The target is a xylose isomerase-like TIM barrel protein from the PVC group, or possibly one domain of it: MGVAYFIVLEREIEGVDSFMDGKCLARATDSLDQVARDLGVCPLSDFFSIDPEHAADFLADEGVDSDNIELPALQQFSAEEGLTTVRALLGHSAGQTEGITDDLQECERLLNLAAKHGIKWHFEVDY

The starting design is an 89-residue minibinder: SKQLREDIRLALSLHVFITKLYKRISAKEPDRELSELFEQINVQMAKVIEVVNAGEGGNLDEELVDELLEVAFDLMVRFFRAADRLQHQ

The binder has three helices. The first runs from a target patch formed by Val3, Val125 and Tyr127 to the target loops bearing Phe48, Ile50 and Pro72. The second helix and the loop after it lie by the target's chain ends and Arg27, while the third covers target Phe58 and Leu59. All structures and binding effects described here are computed estimates that only experiments could confirm.

## Trial 1: Lys28 and Glu56

The binder takes glycine in place of Lys28, which grazes target Glu70, and aspartate in place of Glu56, which touches target Met1 and pairs with Arg27. The variant is expected to bind about as well, so the starting design remains the parent sequence. Gly28 has no lasting partner, while Asp56 hydrogen-bonds to the target's Met1 backbone and forms salt bridges with its Lys23 and Arg27. A shorter acid seems adequate beside these basic residues.

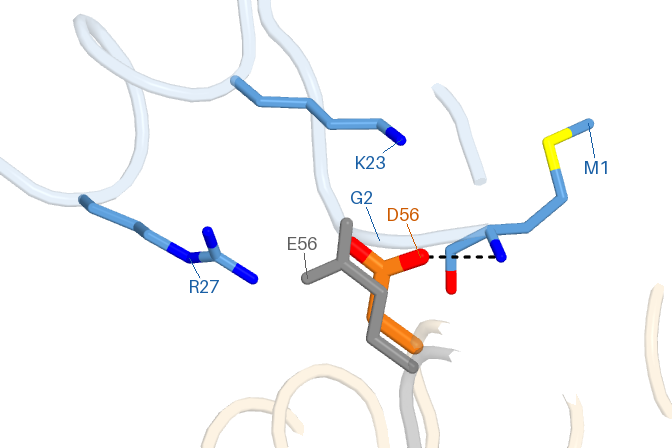
Aspartate (orange) in place of binder Glu56 (gray), with target Met1, Gly2, Lys23 and Arg27 in blue. In every panel, a dashed line is a polar contact in that particular model; some don't hold up in repeat predictions, and the text doesn't count them.

## Trial 2: Ile8 and Arg24

Helix 1 receives valine in place of Ile8, which rests against target Tyr127, and glutamate in place of Arg24, which meets target Pro72. Together they are predicted to stabilize the complex, and both enter the parent sequence. Each keeps its partner, and binder Glu56 gains a salt bridge to target Lys23. That bridge may help, but neither substitution can be credited alone.

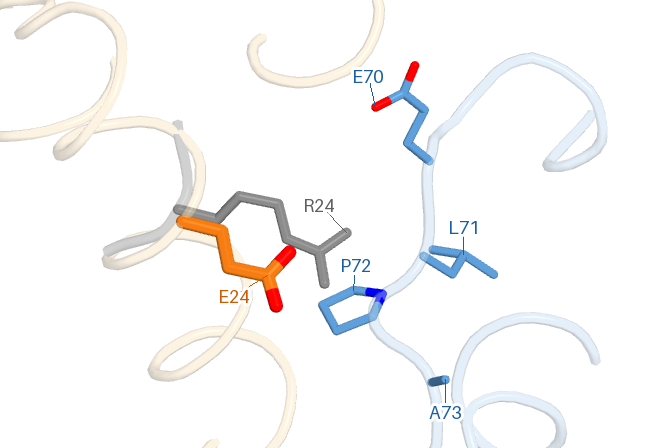
Glutamate in place of binder Arg24, near target Glu70, Leu71 and Pro72.

## Trial 3: Glu56 and Phe80

This variant has glutamine in place of Glu56, the partner of target Lys23 and Arg27, and leucine in place of Phe80, which covers target Ala55, Phe58 and Leu59. It is expected to be a much weaker binder and is dropped. Gln56 touches target Met1 and Gly2 and hydrogen-bonds to Arg27, but the salt bridges are gone, and Leu80 misses target Ala55. Lost charge and reduced hydrophobic coverage may both contribute.

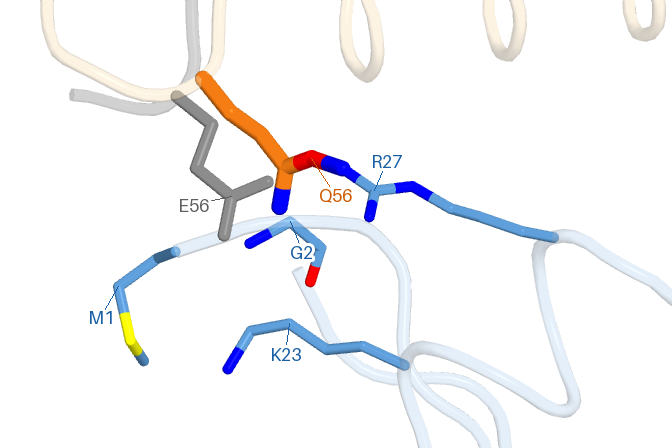
Glutamine in place of binder Glu56, near target Met1, Gly2, Lys23 and Arg27.

## Trial 4: Gly57

Serine goes in place of Gly57, a loop residue that only brushes target Met1. The substitution is predicted to leave stability about the same and is not kept. Ser57 finds no regular partner, suggesting a peripheral position. The salt bridge from binder Arg9 to target Asp126 also disappears, at no evident cost.

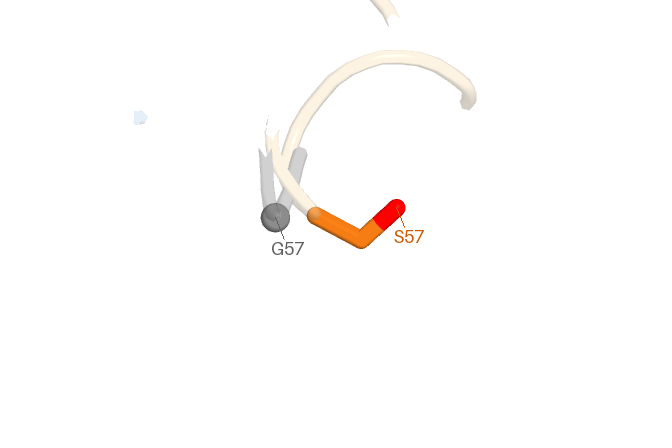
Serine in place of binder Gly57, with no target residue near enough to draw.

## Trial 5: Lys23 and Phe80

The substitutions are leucine in place of the binder's Lys23, which pairs with target Asp46, and arginine in place of Phe80, which lies on target Ala55, Phe58 and Leu59. They are predicted to destabilize the complex severely, and the parent sequence stands. No reliable bound arrangement emerges, so the new contacts are unknown. Removing a salt bridge and placing a charge on a hydrophobic patch are both plausible causes.

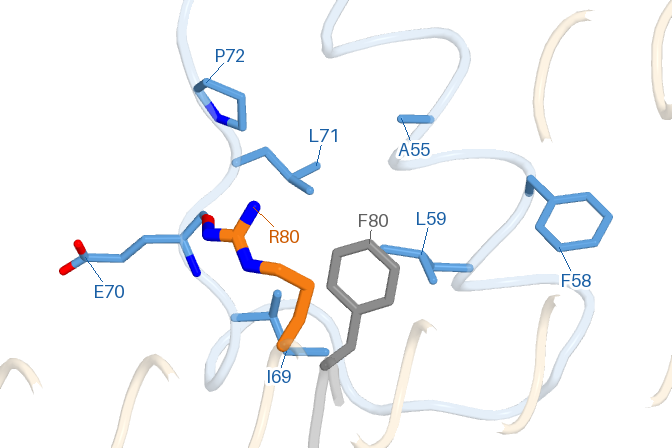
Arginine in place of binder Phe80, with target Ala55, Phe58, Leu59 and Leu71.

## Trial 6: Val16 and Val77

Methionine in place of Val16, which touches target Phe48 and Ser49, accompanies tryptophan in place of Val77, which touches target Phe58 and Glu62. A weaker binder is expected, so neither carries forward. Met16 retains only Phe48, and Trp77 trades Phe58 for target Val64. Binder Ser13 loses target Ile50, and binder Glu56 loses target Lys23, suggesting that added bulk shifts the fit.

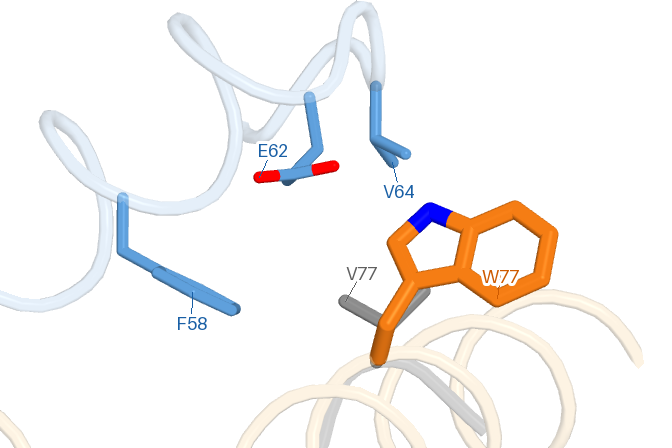
Tryptophan in place of binder Val77, near target Phe58, Glu62 and Val64.

## Trial 7: Lys20 and Glu29

Asparagine goes in place of Lys20, which hydrogen-bonds to the target's Phe48 backbone and Gln75 and touches its Ser49. Lysine goes in place of Glu29, a loop residue without a steady partner. The result is expected to be a stronger binder and becomes the parent sequence. Asn20 keeps just the backbone bond, Lys29 stays free of the target, and binder Val16 now reaches target Ile50. The shorter side chain may let helix 1 settle closer, though the charge reversal at position 29 could also matter.

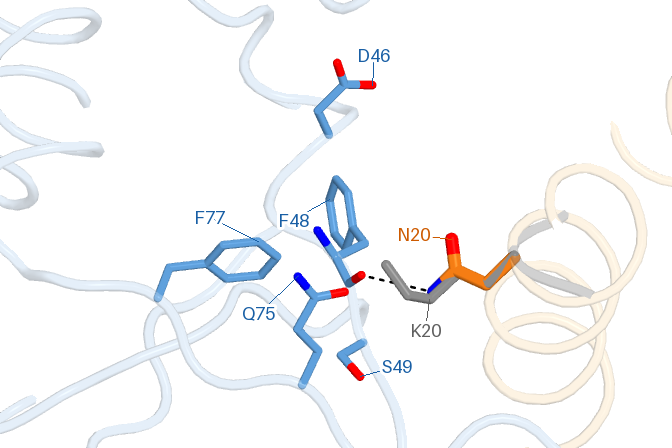
Asparagine in place of binder Lys20, near target Phe48, Ser49 and Gln75.

## Trial 8: Leu12 and Val77

This trial puts tyrosine in place of Leu12, seated against target Val3 and Val125, and leucine in place of Val77, beside target Phe58 and Glu62. The pair is predicted to destabilize the complex greatly and is discarded. Both keep their partners, but binder Asn53 loses its hydrogen bond to the target's Val3 backbone, and binder Arg9 no longer lies against target Tyr127. The larger side chains may wedge the surfaces apart.

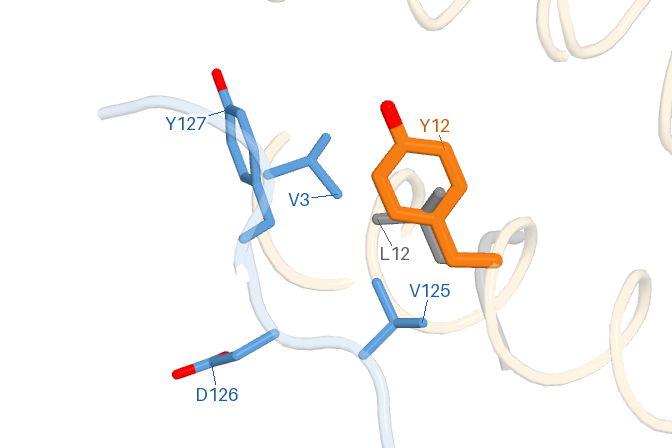
Tyrosine in place of binder Leu12, near target Val3, Val125 and Tyr127.

## Trial 9: Glu56 and Val77

Glutamine in place of Glu56, which contacts target Met1, Lys23 and Arg27, now comes with lysine in place of Val77, the neighbor of target Phe58 and Glu62. The variant is expected to be a weaker binder, leaving the parent sequence unchanged. Gln56 again exchanges its salt bridges for a hydrogen bond to Arg27, while Lys77 pairs with Glu62 but leaves Phe58. The new salt bridge apparently does not repay those losses.

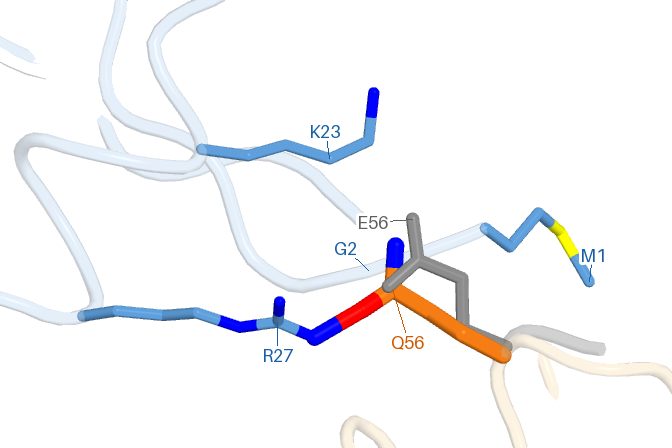
Glutamine in place of binder Glu56, with target Met1, Gly2, Lys23 and Arg27.

## Trial 10: Ser13

Helix 1 takes proline in place of Ser13, which touches target Ile50. This is predicted to destabilize the complex, so serine stays. Pro13 still meets Ile50, but binder Val16 no longer does. Proline lacks the backbone amide hydrogen that a helix uses for bonding and probably distorts this turn.

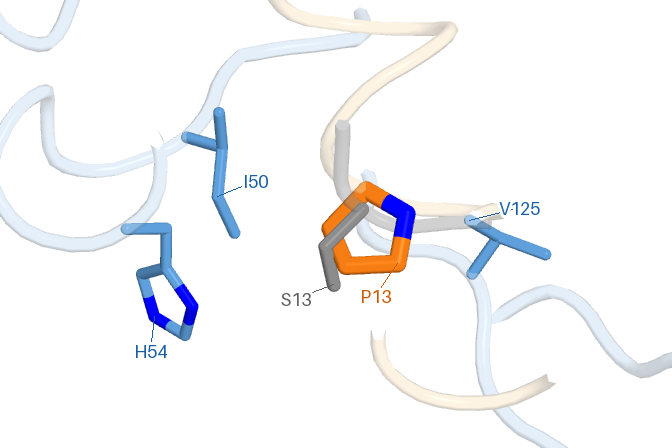
Proline in place of binder Ser13, near target Ile50, His54 and Val125.

## Trial 11: Gln87

Isoleucine goes in place of Gln87, which lies along target Ile69 and Glu70 and hydrogen-bonds to the latter's backbone. Neither a stronger nor a weaker binder is expected, and the parent sequence stands. Ile87 only skims Ile69, so the lost contacts at this helix end seem to contribute little.

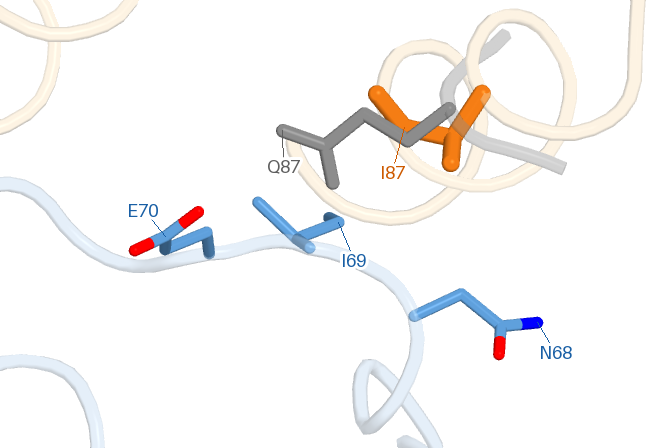
Isoleucine in place of binder Gln87, near target Asn68, Ile69 and Glu70.

## Trial 12: Arg9 and His88

The variant has valine in place of Arg9, which pairs with target Asp126 and bonds to the Tyr127 backbone, and threonine in place of His88, which bonds to the target's Asn68 backbone. Predicted stability is essentially unchanged, and neither is adopted. Val9 and Thr88 still touch Tyr127 and Asn68, respectively, without those polar bonds. The bonds may be worth little in competition with water, or new contacts, including binder Leu21 and Phe80 against target Ile69, may compensate.

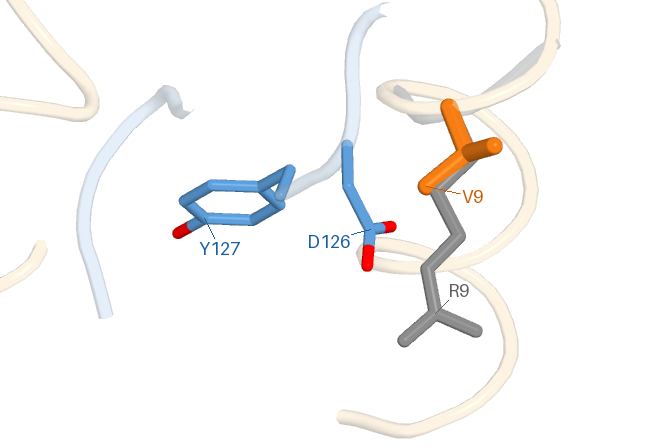
Valine in place of binder Arg9, near target Asp126 and Tyr127.

## Trial 13: Val52

Helix 2 receives tyrosine in place of Val52, which sits against target Tyr127. This variant is expected to be a far weaker binder and is dropped. Tyr52 adds contact with target Met1, but binder Arg9 and Asn53 lose their hydrogen bonds to the target backbone at Tyr127 and Val3. The ring likely takes up too much room where the target's chain ends meet.

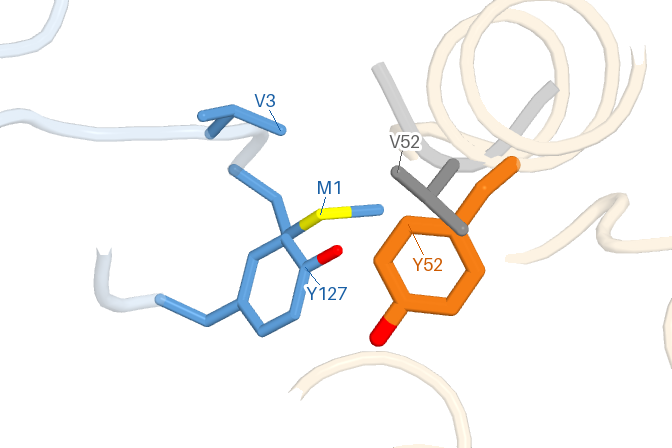
Tyrosine in place of binder Val52, near target Met1, Val3 and Tyr127.

## Trial 14: Val8 and Glu24

Phenylalanine in place of Val8, next to target Tyr127, is combined with valine in place of Glu24, next to target Pro72. The combination is predicted to destabilize the complex sharply and is not kept. Phe8 also reaches target Val3, but binder Ile49 and Asn53 lose their hold on that residue, and Val24 has no lasting contact. Crowding around Val3 is a likely cause, though position 24 may share responsibility.

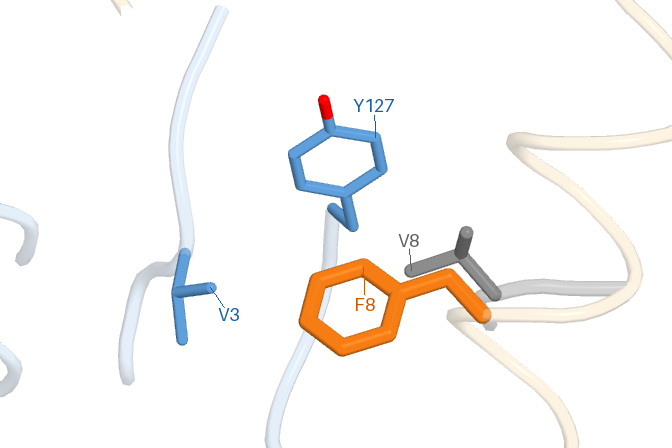
Phenylalanine in place of binder Val8, near target Val3 and Tyr127.

## Trial 15: Arg5

The substitution is isoleucine in place of Arg5, which touches target Met1 and Tyr127. It is predicted neither to stabilize nor to destabilize the complex appreciably, and arginine stays. Ile5 meets the same residues, suggesting that this contact needs no positive charge.

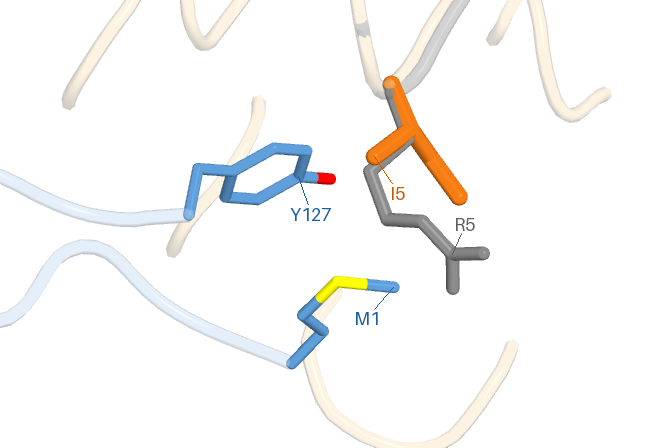
Isoleucine in place of binder Arg5, near target Met1 and Tyr127.

## Trial 16: Phe17 and Phe73

Tryptophan goes in place of Phe17, nestled among target Ile50, Pro52, Ala55, Leu71 and Pro72, and valine in place of Phe73, which touches target Phe58. A much weaker binder is expected, so the parent sequence stands. Trp17 loses Pro52, while Val73 keeps Phe58 and adds target Glu62. Binder Val16 and Glu24 part from target Ile50 and Pro72, as if the larger ring displaces helix 1, although losing the ring at position 73 may also hurt.

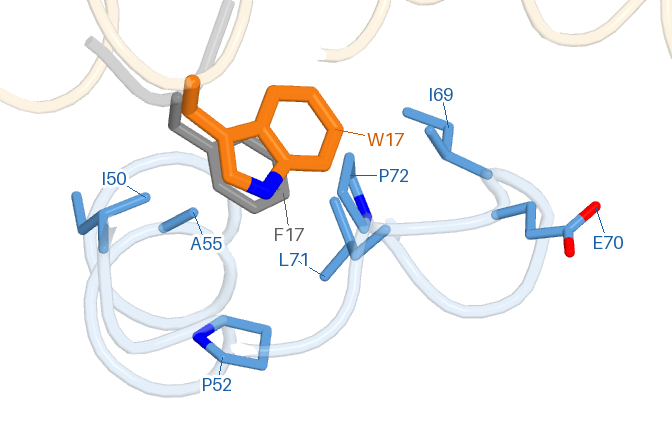
Tryptophan in place of binder Phe17, among target Ile50, Pro52, Ala55, Leu71 and Pro72.

## Trial 17: Phe17

Methionine goes in place of Phe17, in the same hydrophobic pocket between the target's Ile50 and Pro72 loops. It is predicted to stabilize the complex and enters the parent sequence. Met17 keeps the ring's partners except target Ala55. Binder Asn20 gains target Pro72, and binder Phe80 trades target Phe58 for Leu71. A flexible, unbranched side chain probably fits the pocket more easily than a rigid ring.

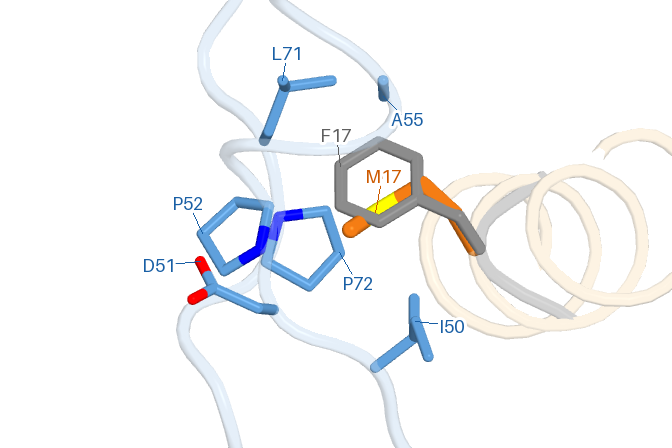
Methionine in place of binder Phe17, among target Ile50, Pro52, Ala55, Leu71 and Pro72.

## Trial 18: Leu14 and Leu21

The binder takes lysine in place of Leu14, which covers target Ala55 and Phe58, and methionine in place of Leu21, which touches target Pro72. It is expected to be a far weaker binder, and neither substitution is kept. Lys14 leaves Ala55 and forms a salt bridge with target Glu62, while Met21 adds target Ile69 and Leu71. Binder Phe73 and Val77 both lose target Phe58, suggesting that the new charge disrupts this hydrophobic cluster, though its effect is not isolated.

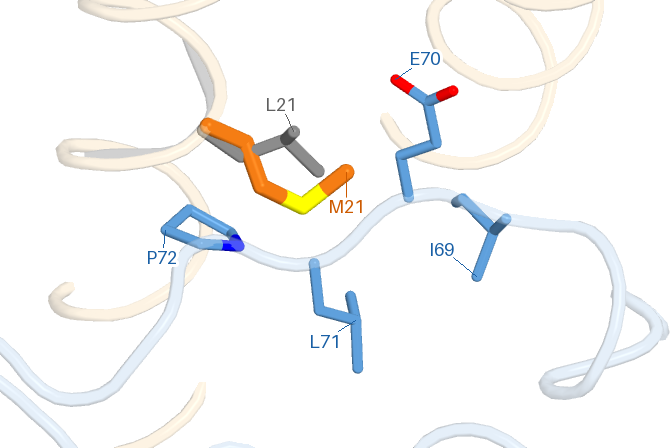
Methionine in place of binder Leu21, near target Ile69, Leu71 and Pro72.

## The resulting design

The best design overall comes from trial 17: SKQLREDVRLALSLHVMITNLYKEISAKKPDRELSELFEQINVQMAKVIEVVNAGEGGNLDEELVDELLEVAFDLMVRFFRAADRLQHQ

It carries Val8, Met17, Asn20, Glu24 and Lys29, and is expected to be a much stronger binder than the starting design.

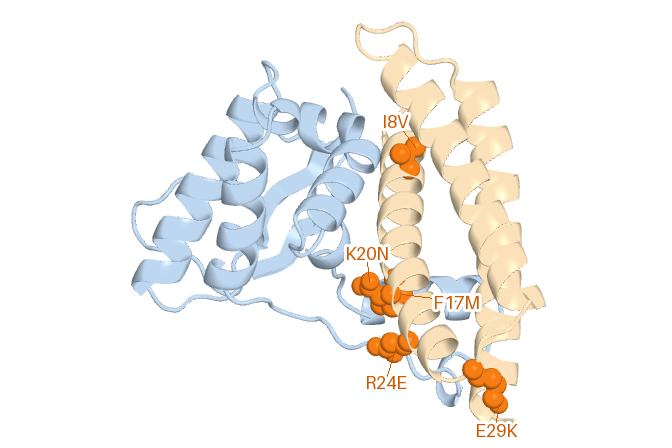
The whole complex, with the target pale blue, the binder pale orange and side chains that differ from the start as orange spheres.

## What the target wants

The predictions favor a hydrophobic center with closely fitted side chains. Methionine at binder position 17, between target Ile50 and Pro72, is the only gain traced to a single substitution. Binder Leu14, Phe73, Val77 and Phe80 cover the target helix bearing Ala55, Phe58 and Leu59. Variants with a positive charge at 14, 77 or 80 are all expected to be weaker binders, even where a salt bridge forms, though each carries a second substitution.

Near target Val3 and Tyr127, the predictions favor aliphatic residues: binder Val8, Leu12 and Val52. Every variant with an aromatic ring at one of these positions loses the hydrogen bond from binder Asn53 to the target's Val3 backbone and is predicted to destabilize the complex greatly.

Around the rim, the favored design has an acid at 56 facing target Lys23 and Arg27, a lysine at 23 facing target Asp46, and a short hydrogen-bond donor at 20 for the target's Phe48 backbone. Binder positions 5, 9, 28, 57, 87 and 88 appear tolerant of the substitutions tried. The modelled results argue against extra bulk near the target's chain ends, charge on its hydrophobic helix face, and proline in the middle of binder helix 1.